# A nanobody against a Microbulbifer immunity protein

The target was a contact-dependent growth inhibition system immunity protein from Microbulbifer.

Target sequence: MNKKYPALFNLLAGSFYQCWYEYDHRSSDEILYDSISQSTDEEIFLALKEVEKIISSAGSDADFGKILGRDIGCNYNPSDDGLSNLDWLLKVKRVLEERRKENGQVHK

Starting nanobody, numbered sequentially along the chain: EVKLVESGGGLVQPGGSLRLSCAASGSISSFLEMGWYRQTPGKQRDLVADIFSDGSTIYGDSVKGRFTISRDNTKNTVYLQMNSLKPEDTAVYYCYGPSVGFKFYWGQGTQVTVSS

Predicted complex (target, then binder):
Amino acid sequence: MNKKYPALFNLLAGSFYQCWYEYDHRSSDEILYDSISQSTDEEIFLALKEVEKIISSAGSDADFGKILGRDIGCNYNPSDDGLSNLDWLLKVKRVLEERRKENGQVHK
Amino acid sequence: EVKLVESGGGLVQPGGSLRLSCAASGSISSFLEMGWYRQTPGKQRDLVADIFSDGSTIYGDSVKGRFTISRDNTKNTVYLQMNSLKPEDTAVYYCYGPSVGFKFYWGQGTQVTVSS
């Protein structure tokens, strides 16, 4: 299989599996944060570069949707939460950025 | 421990306004973002509004232009100003937020009912 966005695939495809909504009662935000919290710094850096490349591409929101589903394998549809695909990709980018800033912080 | 405490829900007429508040109680934590989801019976949850520590915001498409999220960093409090309310805004509104360390917190929910 030829993965165009391998870091995002590894981050998102398993966590947003087919029919995840029927079996996982967590919000998409909880799932996203959980996946990112378990990733290594290198995985986060690579995923951030990939998402920045996607966002900077000139495309319609439908094009971003195809990238999420087809290229990344993410079965989460942002419109189910009332979001555009771009708005959700921007959220993914923000969470990745926050993960990179979180170095050595104390757990409660 | 940290808990999110919601207030401001209630019954309001169509076209009316409500202001929801959500405050962190217990130990102070830095929240990476804070926001609101809503749940209508028989429907999937909707993201209503979200605000990050740098002040950037995301809104659900159905509430853009009508709702405004804001944050008081000095009180670890987020507010949702809800204007031009419609019957379809009727839902339980849940405050949420991940803190430093990616620990996720939810409020108990507050009912908003828009009905004549």

All structures here were modeled, so every effect on binding is a prediction rather than a measurement.

## Across the CDR loops

Step 1 made four swaps in the binder, E33Q/F52L/G101D/K103F. In CDR1, Glu33 had packed against and hydrogen-bonded to target Tyr33, near the like charge of target Asp29. In CDR2, Phe52 had rested on target Lys91 and Arg94. In CDR3, the Gly101 backbone had hydrogen-bonded to target Glu102, while Lys103 had no regular partner.

The combination was predicted to be strongly deleterious. The variant could not be placed reliably on the target, and no single swap could be blamed. The starting design remained the incumbent, the best so far and the base for the next step.

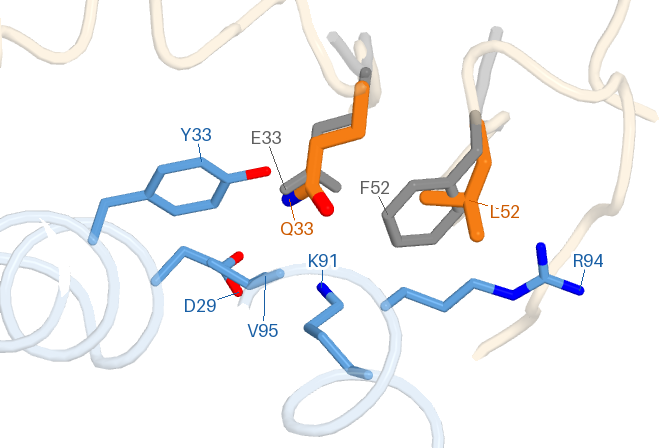
E33Q/F52L overlaid on the earlier pose, with old side chains in gray, new ones in orange, and target Asp29, Tyr33, Lys91, Arg94 and Val95 in blue. These views use one predicted model apiece and draw its polar contacts as dashes; the text follows the consensus of the predictions, so the two can differ.

Step 2 tried Y59F/F102I. Tyr59 in CDR2 had only grazed target Leu83, whereas Phe102 in CDR3 had nestled among target Tyr33, Ile36, Ser37, Val95, Arg99 and Glu102. The result was a poorer predicted binder, and it was dropped. Its pose was uncertain. Isoleucine may have filled that space between helices less well than a flat ring, although the two swaps were not separated.

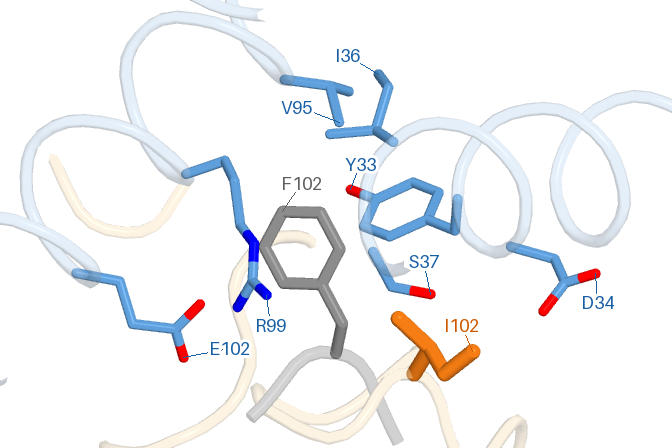
F102I among target Tyr33, Asp34, Ile36, Ser37, Val95, Arg99 and Glu102.

Step 3 reached into all three loops with L32R/S53N/S56A/G101L. Binder Leu32 had leaned on target Glu98, Ser53 and Ser56 had brushed target Glu98 and Arg94 respectively, and Gly101 had made its backbone hydrogen bond. This set was predicted to be deleterious and was discarded. With no dependable pose, the contacts could not explain why.

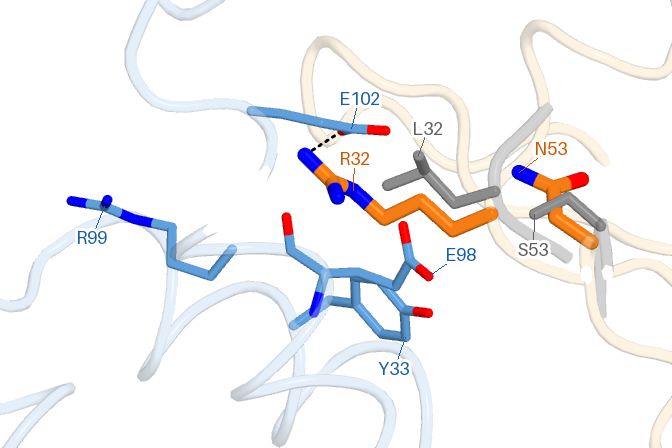
L32R/S53N with target Tyr33, Glu98, Arg99 and Glu102.

## CDR3 beside target Glu102 and Tyr33

Step 4, G101Y, changed only the glycine whose backbone had bonded to target Glu102. It gave a poorer predicted binder, so the incumbent stayed. No convincing placement emerged. Glycine permits backbone angles that other residues resist, and the loop may have needed that freedom.

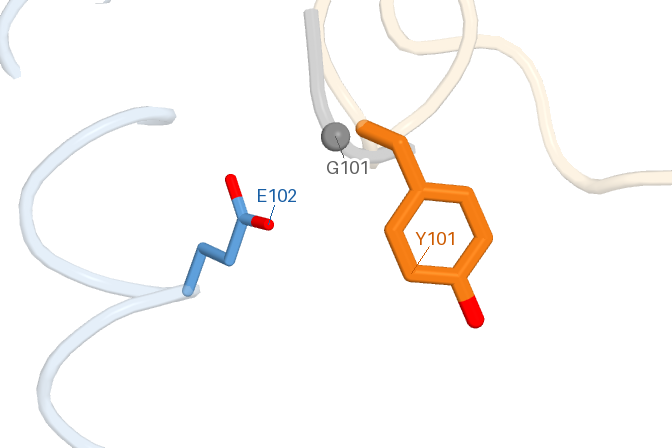
G101Y beside target Glu102.

In step 5, P98L replaced the CDR3 proline that had sat against target Tyr33. The swap was predicted to be highly deleterious and was not kept. The new contacts were unresolved, but proline's rigid ring had plausibly both shaped the loop and offered the tyrosine a compact surface.

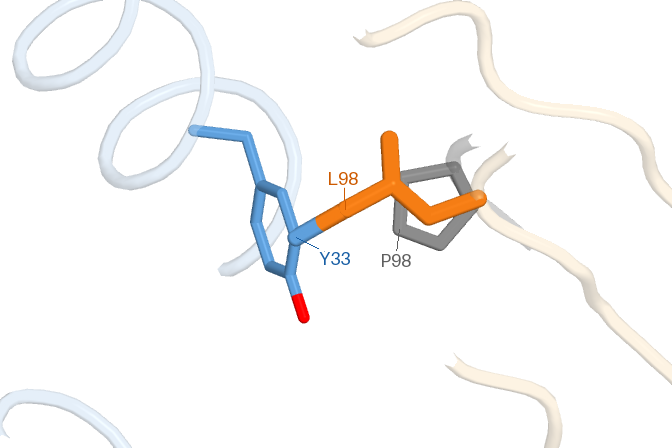
P98L beside target Tyr33.

Step 6 returned to the glycine facing target Glu102, with G101M. Methionine was predicted to be deleterious too, and was set aside. Again the pose was unsettled. Since flexible and aromatic side chains had both lost ground, the problem probably lay in limited room or backbone geometry.

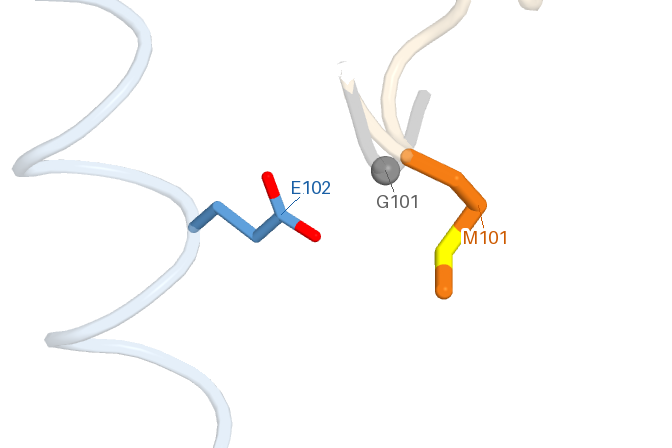
G101M beside target Glu102.

## CDR2 and CDR1 along target residues 83 to 102

Step 7 was Y59W, enlarging the CDR2 tyrosine that had skimmed target Leu83. It produced a better predicted binder, which became the incumbent.

Trp59 made only glancing contact with target Asp87. Elsewhere, binder Tyr37 gained packing against target Asp81 and lost it against target Ser27. Binder Leu32 eased away from target Glu98, and binder Tyr96 lost its hydrogen bond to target Asp29. The larger ring may have adjusted how the nanobody sat, but these contacts did not clearly explain the gain.

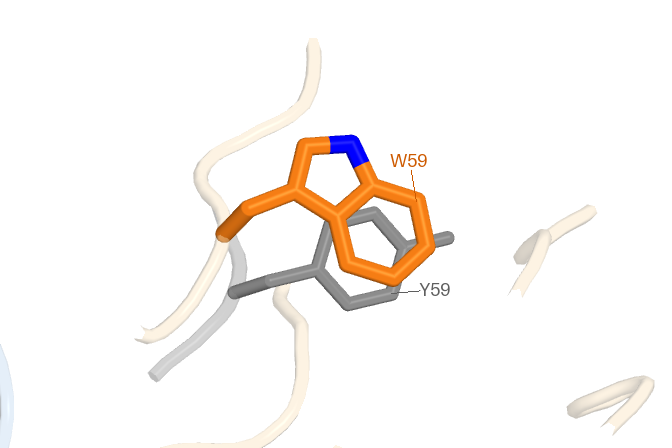
Y59W, with no target residue near enough to be drawn.

Step 8 added L32V/F52W. In the incumbent, Leu32 had lightly touched target Tyr33, Glu98 and Glu102, and Phe52 had lain against target Arg94. The pair was predicted to be beneficial, and both swaps were carried forward with Trp59.

Val32 now packed against target Tyr33 and Glu98, and Trp52 covered target Arg94 and Glu98. Binder Trp106 gave up its packing with target Ser27 and its hydrogen bond to target Glu30. A closer fit around target Glu98 may have outweighed those losses, though neither swap could claim the credit alone.

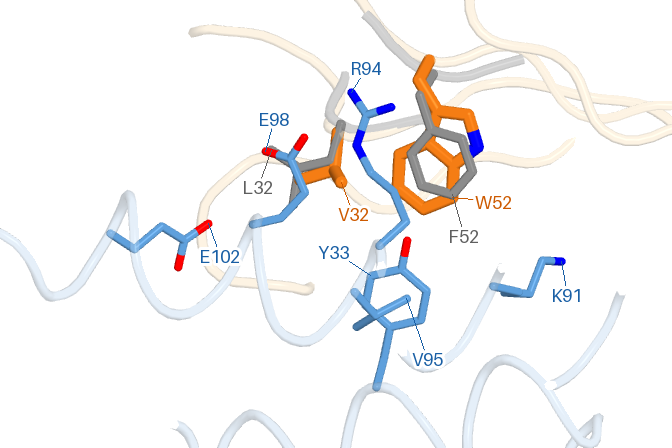
L32V/F52W with target Tyr33, Lys91, Arg94, Val95, Glu98 and Glu102.

## CDR3 over target Asp29, Glu30 and Tyr33

In step 9, F104L removed a CDR3 ring that had lain across target Asp29, Glu30 and Tyr33. This was a far poorer predicted binder, and the incumbent held. The variant had no trustworthy pose. Leucine is also hydrophobic, so the ring's breadth or aromatic character probably mattered.

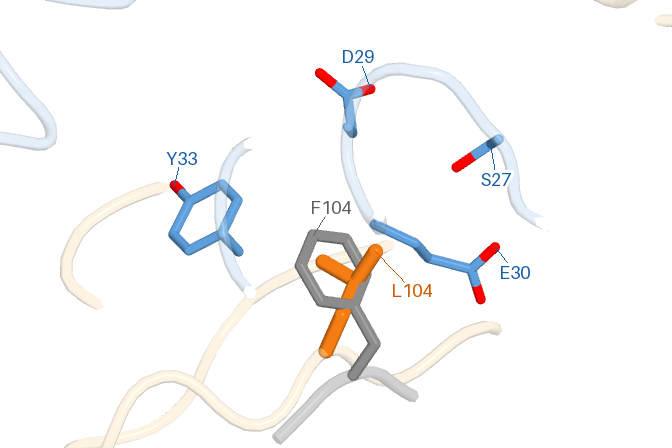
F104L with target Ser27, Asp29, Glu30 and Tyr33.

Step 10, V100K/F104L, replaced the same ring along with binder Val100, which had just reached target Glu102. The pair was predicted to be strongly deleterious and was dropped. Lys100 packed against target Glu102, and Leu104 retained the ring's partners, so the contacts alone did not explain the loss. Given step 9, leucine was the likelier cause.

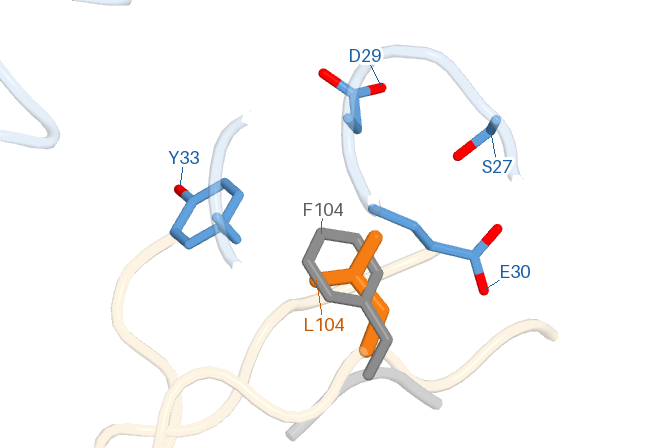
F104L in the double variant, with target Ser27, Asp29, Glu30 and Tyr33.

Step 11 combined E33D/D50E/F102Y/F104I. Binder Glu33 had hydrogen-bonded to target Tyr33, and Asp50 in CDR2 had formed a salt bridge with target Lys91. Phe102 had filled its site between the helices, and Phe104 had covered target Asp29, Glu30 and Tyr33. Out came a much poorer predicted binder, which was not retained. It could not be positioned with confidence. Losing the Phe104 ring may have contributed, but the other swaps were not isolated.

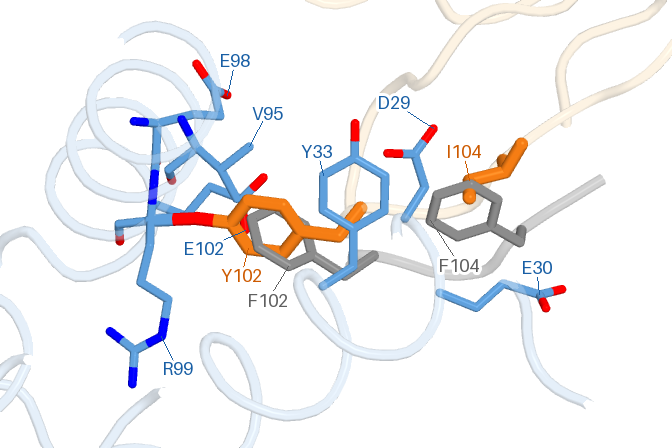
F102Y/F104I with target Asp29, Glu30, Tyr33, Val95, Glu98, Arg99 and Glu102.

## Around target Arg94, Lys91 and Tyr33

Step 12 tested D54W, at the CDR2 aspartate that had made a salt bridge with target Arg94. Tryptophan was predicted to be highly deleterious, leaving the incumbent in place. No reliable pose was found. A bulky neutral ring cannot supply that charge pairing, and it may also have crowded the site.

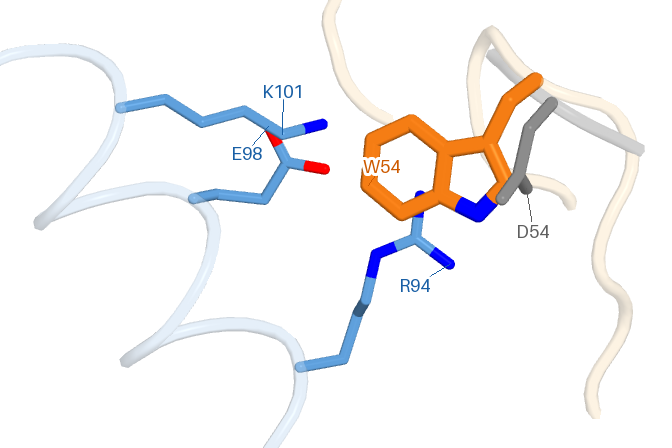
D54W overlaid on the earlier pose, with target Arg94, Glu98 and Lys101.

Step 13, P98R, revisited the binder proline resting on target Tyr33. The variant was a far poorer predicted binder and was discarded. Its placement was unclear. With both leucine and arginine faring badly, proline's shape seemed more important than the replacement's polarity.

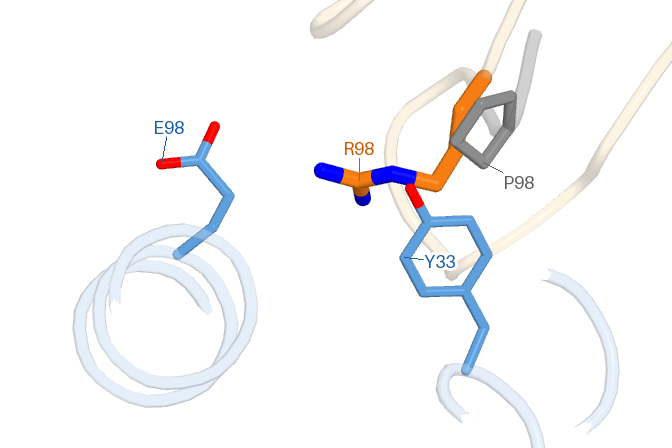
P98R with target Tyr33 and Glu98.

Step 14 brought Y96K/F102N into CDR3. In the incumbent, Tyr96 had hydrogen-bonded to target Lys91, while Phe102 had bridged the helices carrying target Ile36 and Val95. These swaps were predicted to be strongly deleterious, and neither was kept.

The pose shifted. Lys96 formed a salt bridge with target Asp29 but sat near the positive charge of target Lys91. Asn102 touched target Tyr33 and hydrogen-bonded to target Asp34 and Ser37, while binder Tyr37 lost its hold on target Asp29 and Asp81. The new polar contacts apparently could not repay the lost packing.

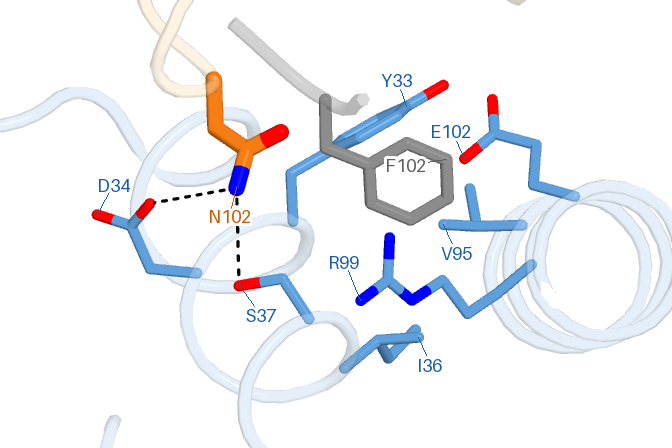
F102N among target Tyr33, Asp34, Ile36, Ser37, Val95, Arg99 and Glu102.

Step 15 was S56E/I58Y/Y96E/F104H. Binder Ser56 and Tyr96 had hydrogen-bonded to target Arg94 and Lys91 respectively. Ile58 had pressed against target Asp87 and Lys91, and Phe104 against target Asp29, Glu30 and Tyr33. The incumbent stayed, as this was a much poorer predicted binder. Without a credible pose the cause remained open, though a smaller, more polar ring at binder position 104 was one suspect.

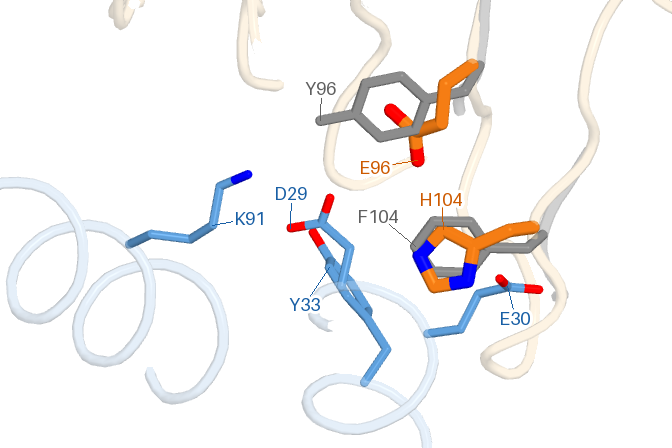
Y96E/F104H overlaid on the earlier pose, with target Asp29, Glu30, Tyr33 and Lys91.

## CDR3 and its neighboring loops

In step 16, V100L lengthened the binder side chain that had brushed target Glu102. The swap was predicted to be deleterious and was left behind. Leu100 only skimmed target Glu98 and Glu102, although binder Trp106 regained its hydrogen bond to target Glu30. Extra hydrophobic surface may have been ill suited to this acidic edge.

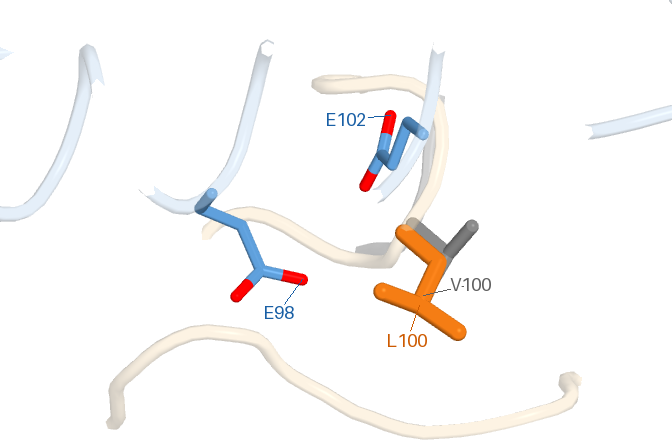
V100L with target Glu98 and Glu102.

Step 17, F104N, put a small amide where the ring had spanned target Asp29, Glu30 and Tyr33. It yielded a far poorer predicted binder, also dropped. The pose was indeterminate, but the outcome again suggested a need for broad aromatic packing.

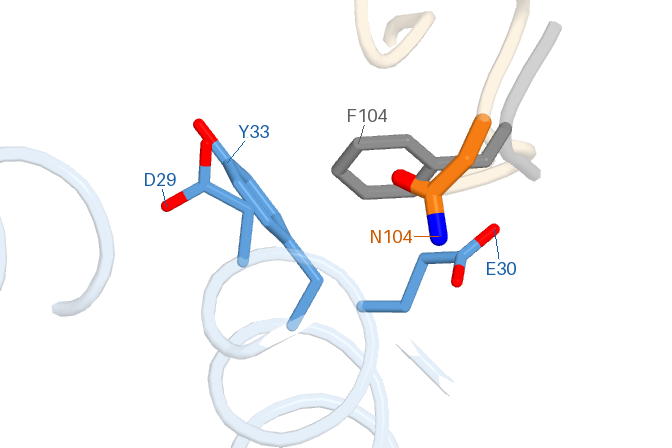
F104N with target Asp29, Glu30 and Tyr33.

Step 18 made W52I/D54S/P98K/F102L. Binder Trp52 had covered target Arg94 and Glu98, Asp54 had paired with that arginine, Pro98 had met target Tyr33, and Phe102 had sat between the helices. Together the swaps were predicted to be highly deleterious, and the incumbent stood. No firm placement emerged. Removing aromatic rings, a salt bridge and a loop constraint at once left several plausible causes.

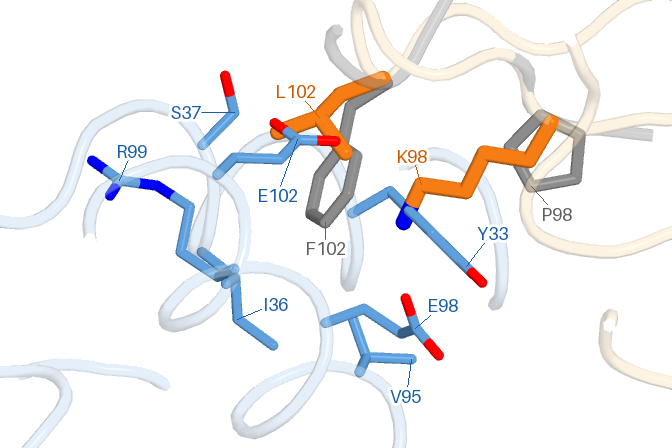
P98K/F102L overlaid on the earlier pose, with target Tyr33, Ile36, Ser37, Val95, Glu98, Arg99 and Glu102.

Step 19 tried E33A/W52F/S99D/V100K. Binder Glu33 had packed against and hydrogen-bonded to target Tyr33, and Trp52 had lain on target Arg94 and Glu98. In CDR3, Ser99 had no stable partner, and Val100 had grazed target Glu102. The set was predicted to be beneficial and became the incumbent.

Ala33 scarcely reached target Tyr33, the restored Phe52 packed against target Arg94 and Val95, Asp99 remained unpartnered, and Lys100 lay against target Glu102. Binder Ser53 gained hydrogen bonds to target Glu98 and Lys101, and Ile58 reached target Leu90. Meanwhile, binder Tyr96 lost its bond to target Lys91, and Phe102 its packing with target Glu102. Removing an acid near target Asp29 and placing lysine by the acidic edge may have helped, but no swap was tested alone.

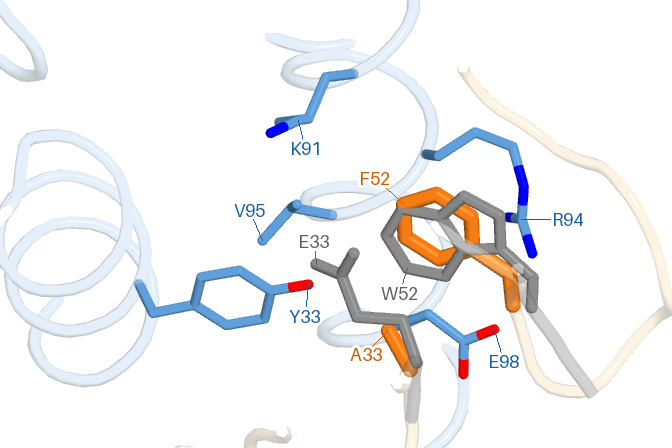
E33A/W52F with target Tyr33, Lys91, Arg94, Val95 and Glu98.

## The whole interface

The best design came from step 19 and differed from the start by L32V/E33A/Y59W/S99D/V100K. It was a far better predicted binder than the starting nanobody, with an interface modeled at moderate confidence.

Final sequence: EVKLVESGGGLVQPGGSLRLSCAASGSISSFVAMGWYRQTPGKQRDLVADIFSDGSTIWGDSVKGRFTISRDNTKNTVYLQMNSLKPEDTAVYYCYGPDKGFKFYWGQGTQVTVSS

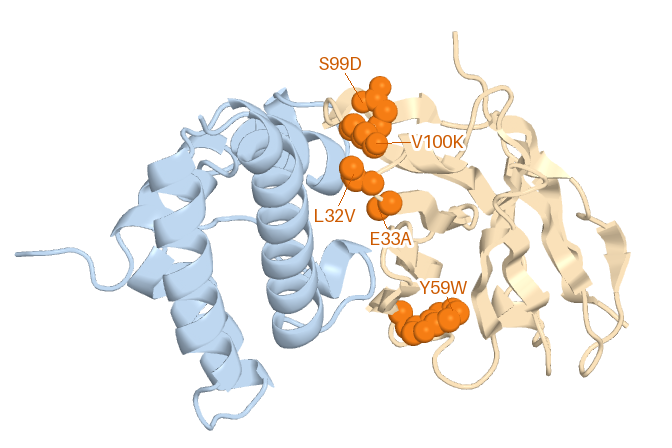
The final complex, with the target in pale blue, the binder in pale orange, and side chains changed from the start as orange spheres.

So what did this target want? In CDR3, the predictions favored proline at 98 and phenylalanines at 102 and 104, all gathered around target Tyr33, with glycine at 101. In CDR2, they favored designs that kept Asp50 and Asp54 paired with target Lys91 and Arg94, an aromatic ring at 52, and tryptophan at 59.

The framework supplied contacts that no swap tested. Binder Tyr37 and Trp106 hydrogen-bonded to target Asp29 and Glu30, the binder's Leu47 and Asp61 backbones bonded to those of target Asp81 and Gly82, and binder Lys64 paired with target Asp87.

Valine at binder position 32, alanine at 33, aspartate at 99 and lysine at 100 were favored only as parts of combinations. The clearest things to avoid, by these predictions, were replacing binder Pro98, shrinking Phe104, trading Asp54 for a bulky neutral ring, and adding hydrophobic bulk at 100 or 101. Every variant that replaced Phe102 also fell behind, though always alongside other swaps.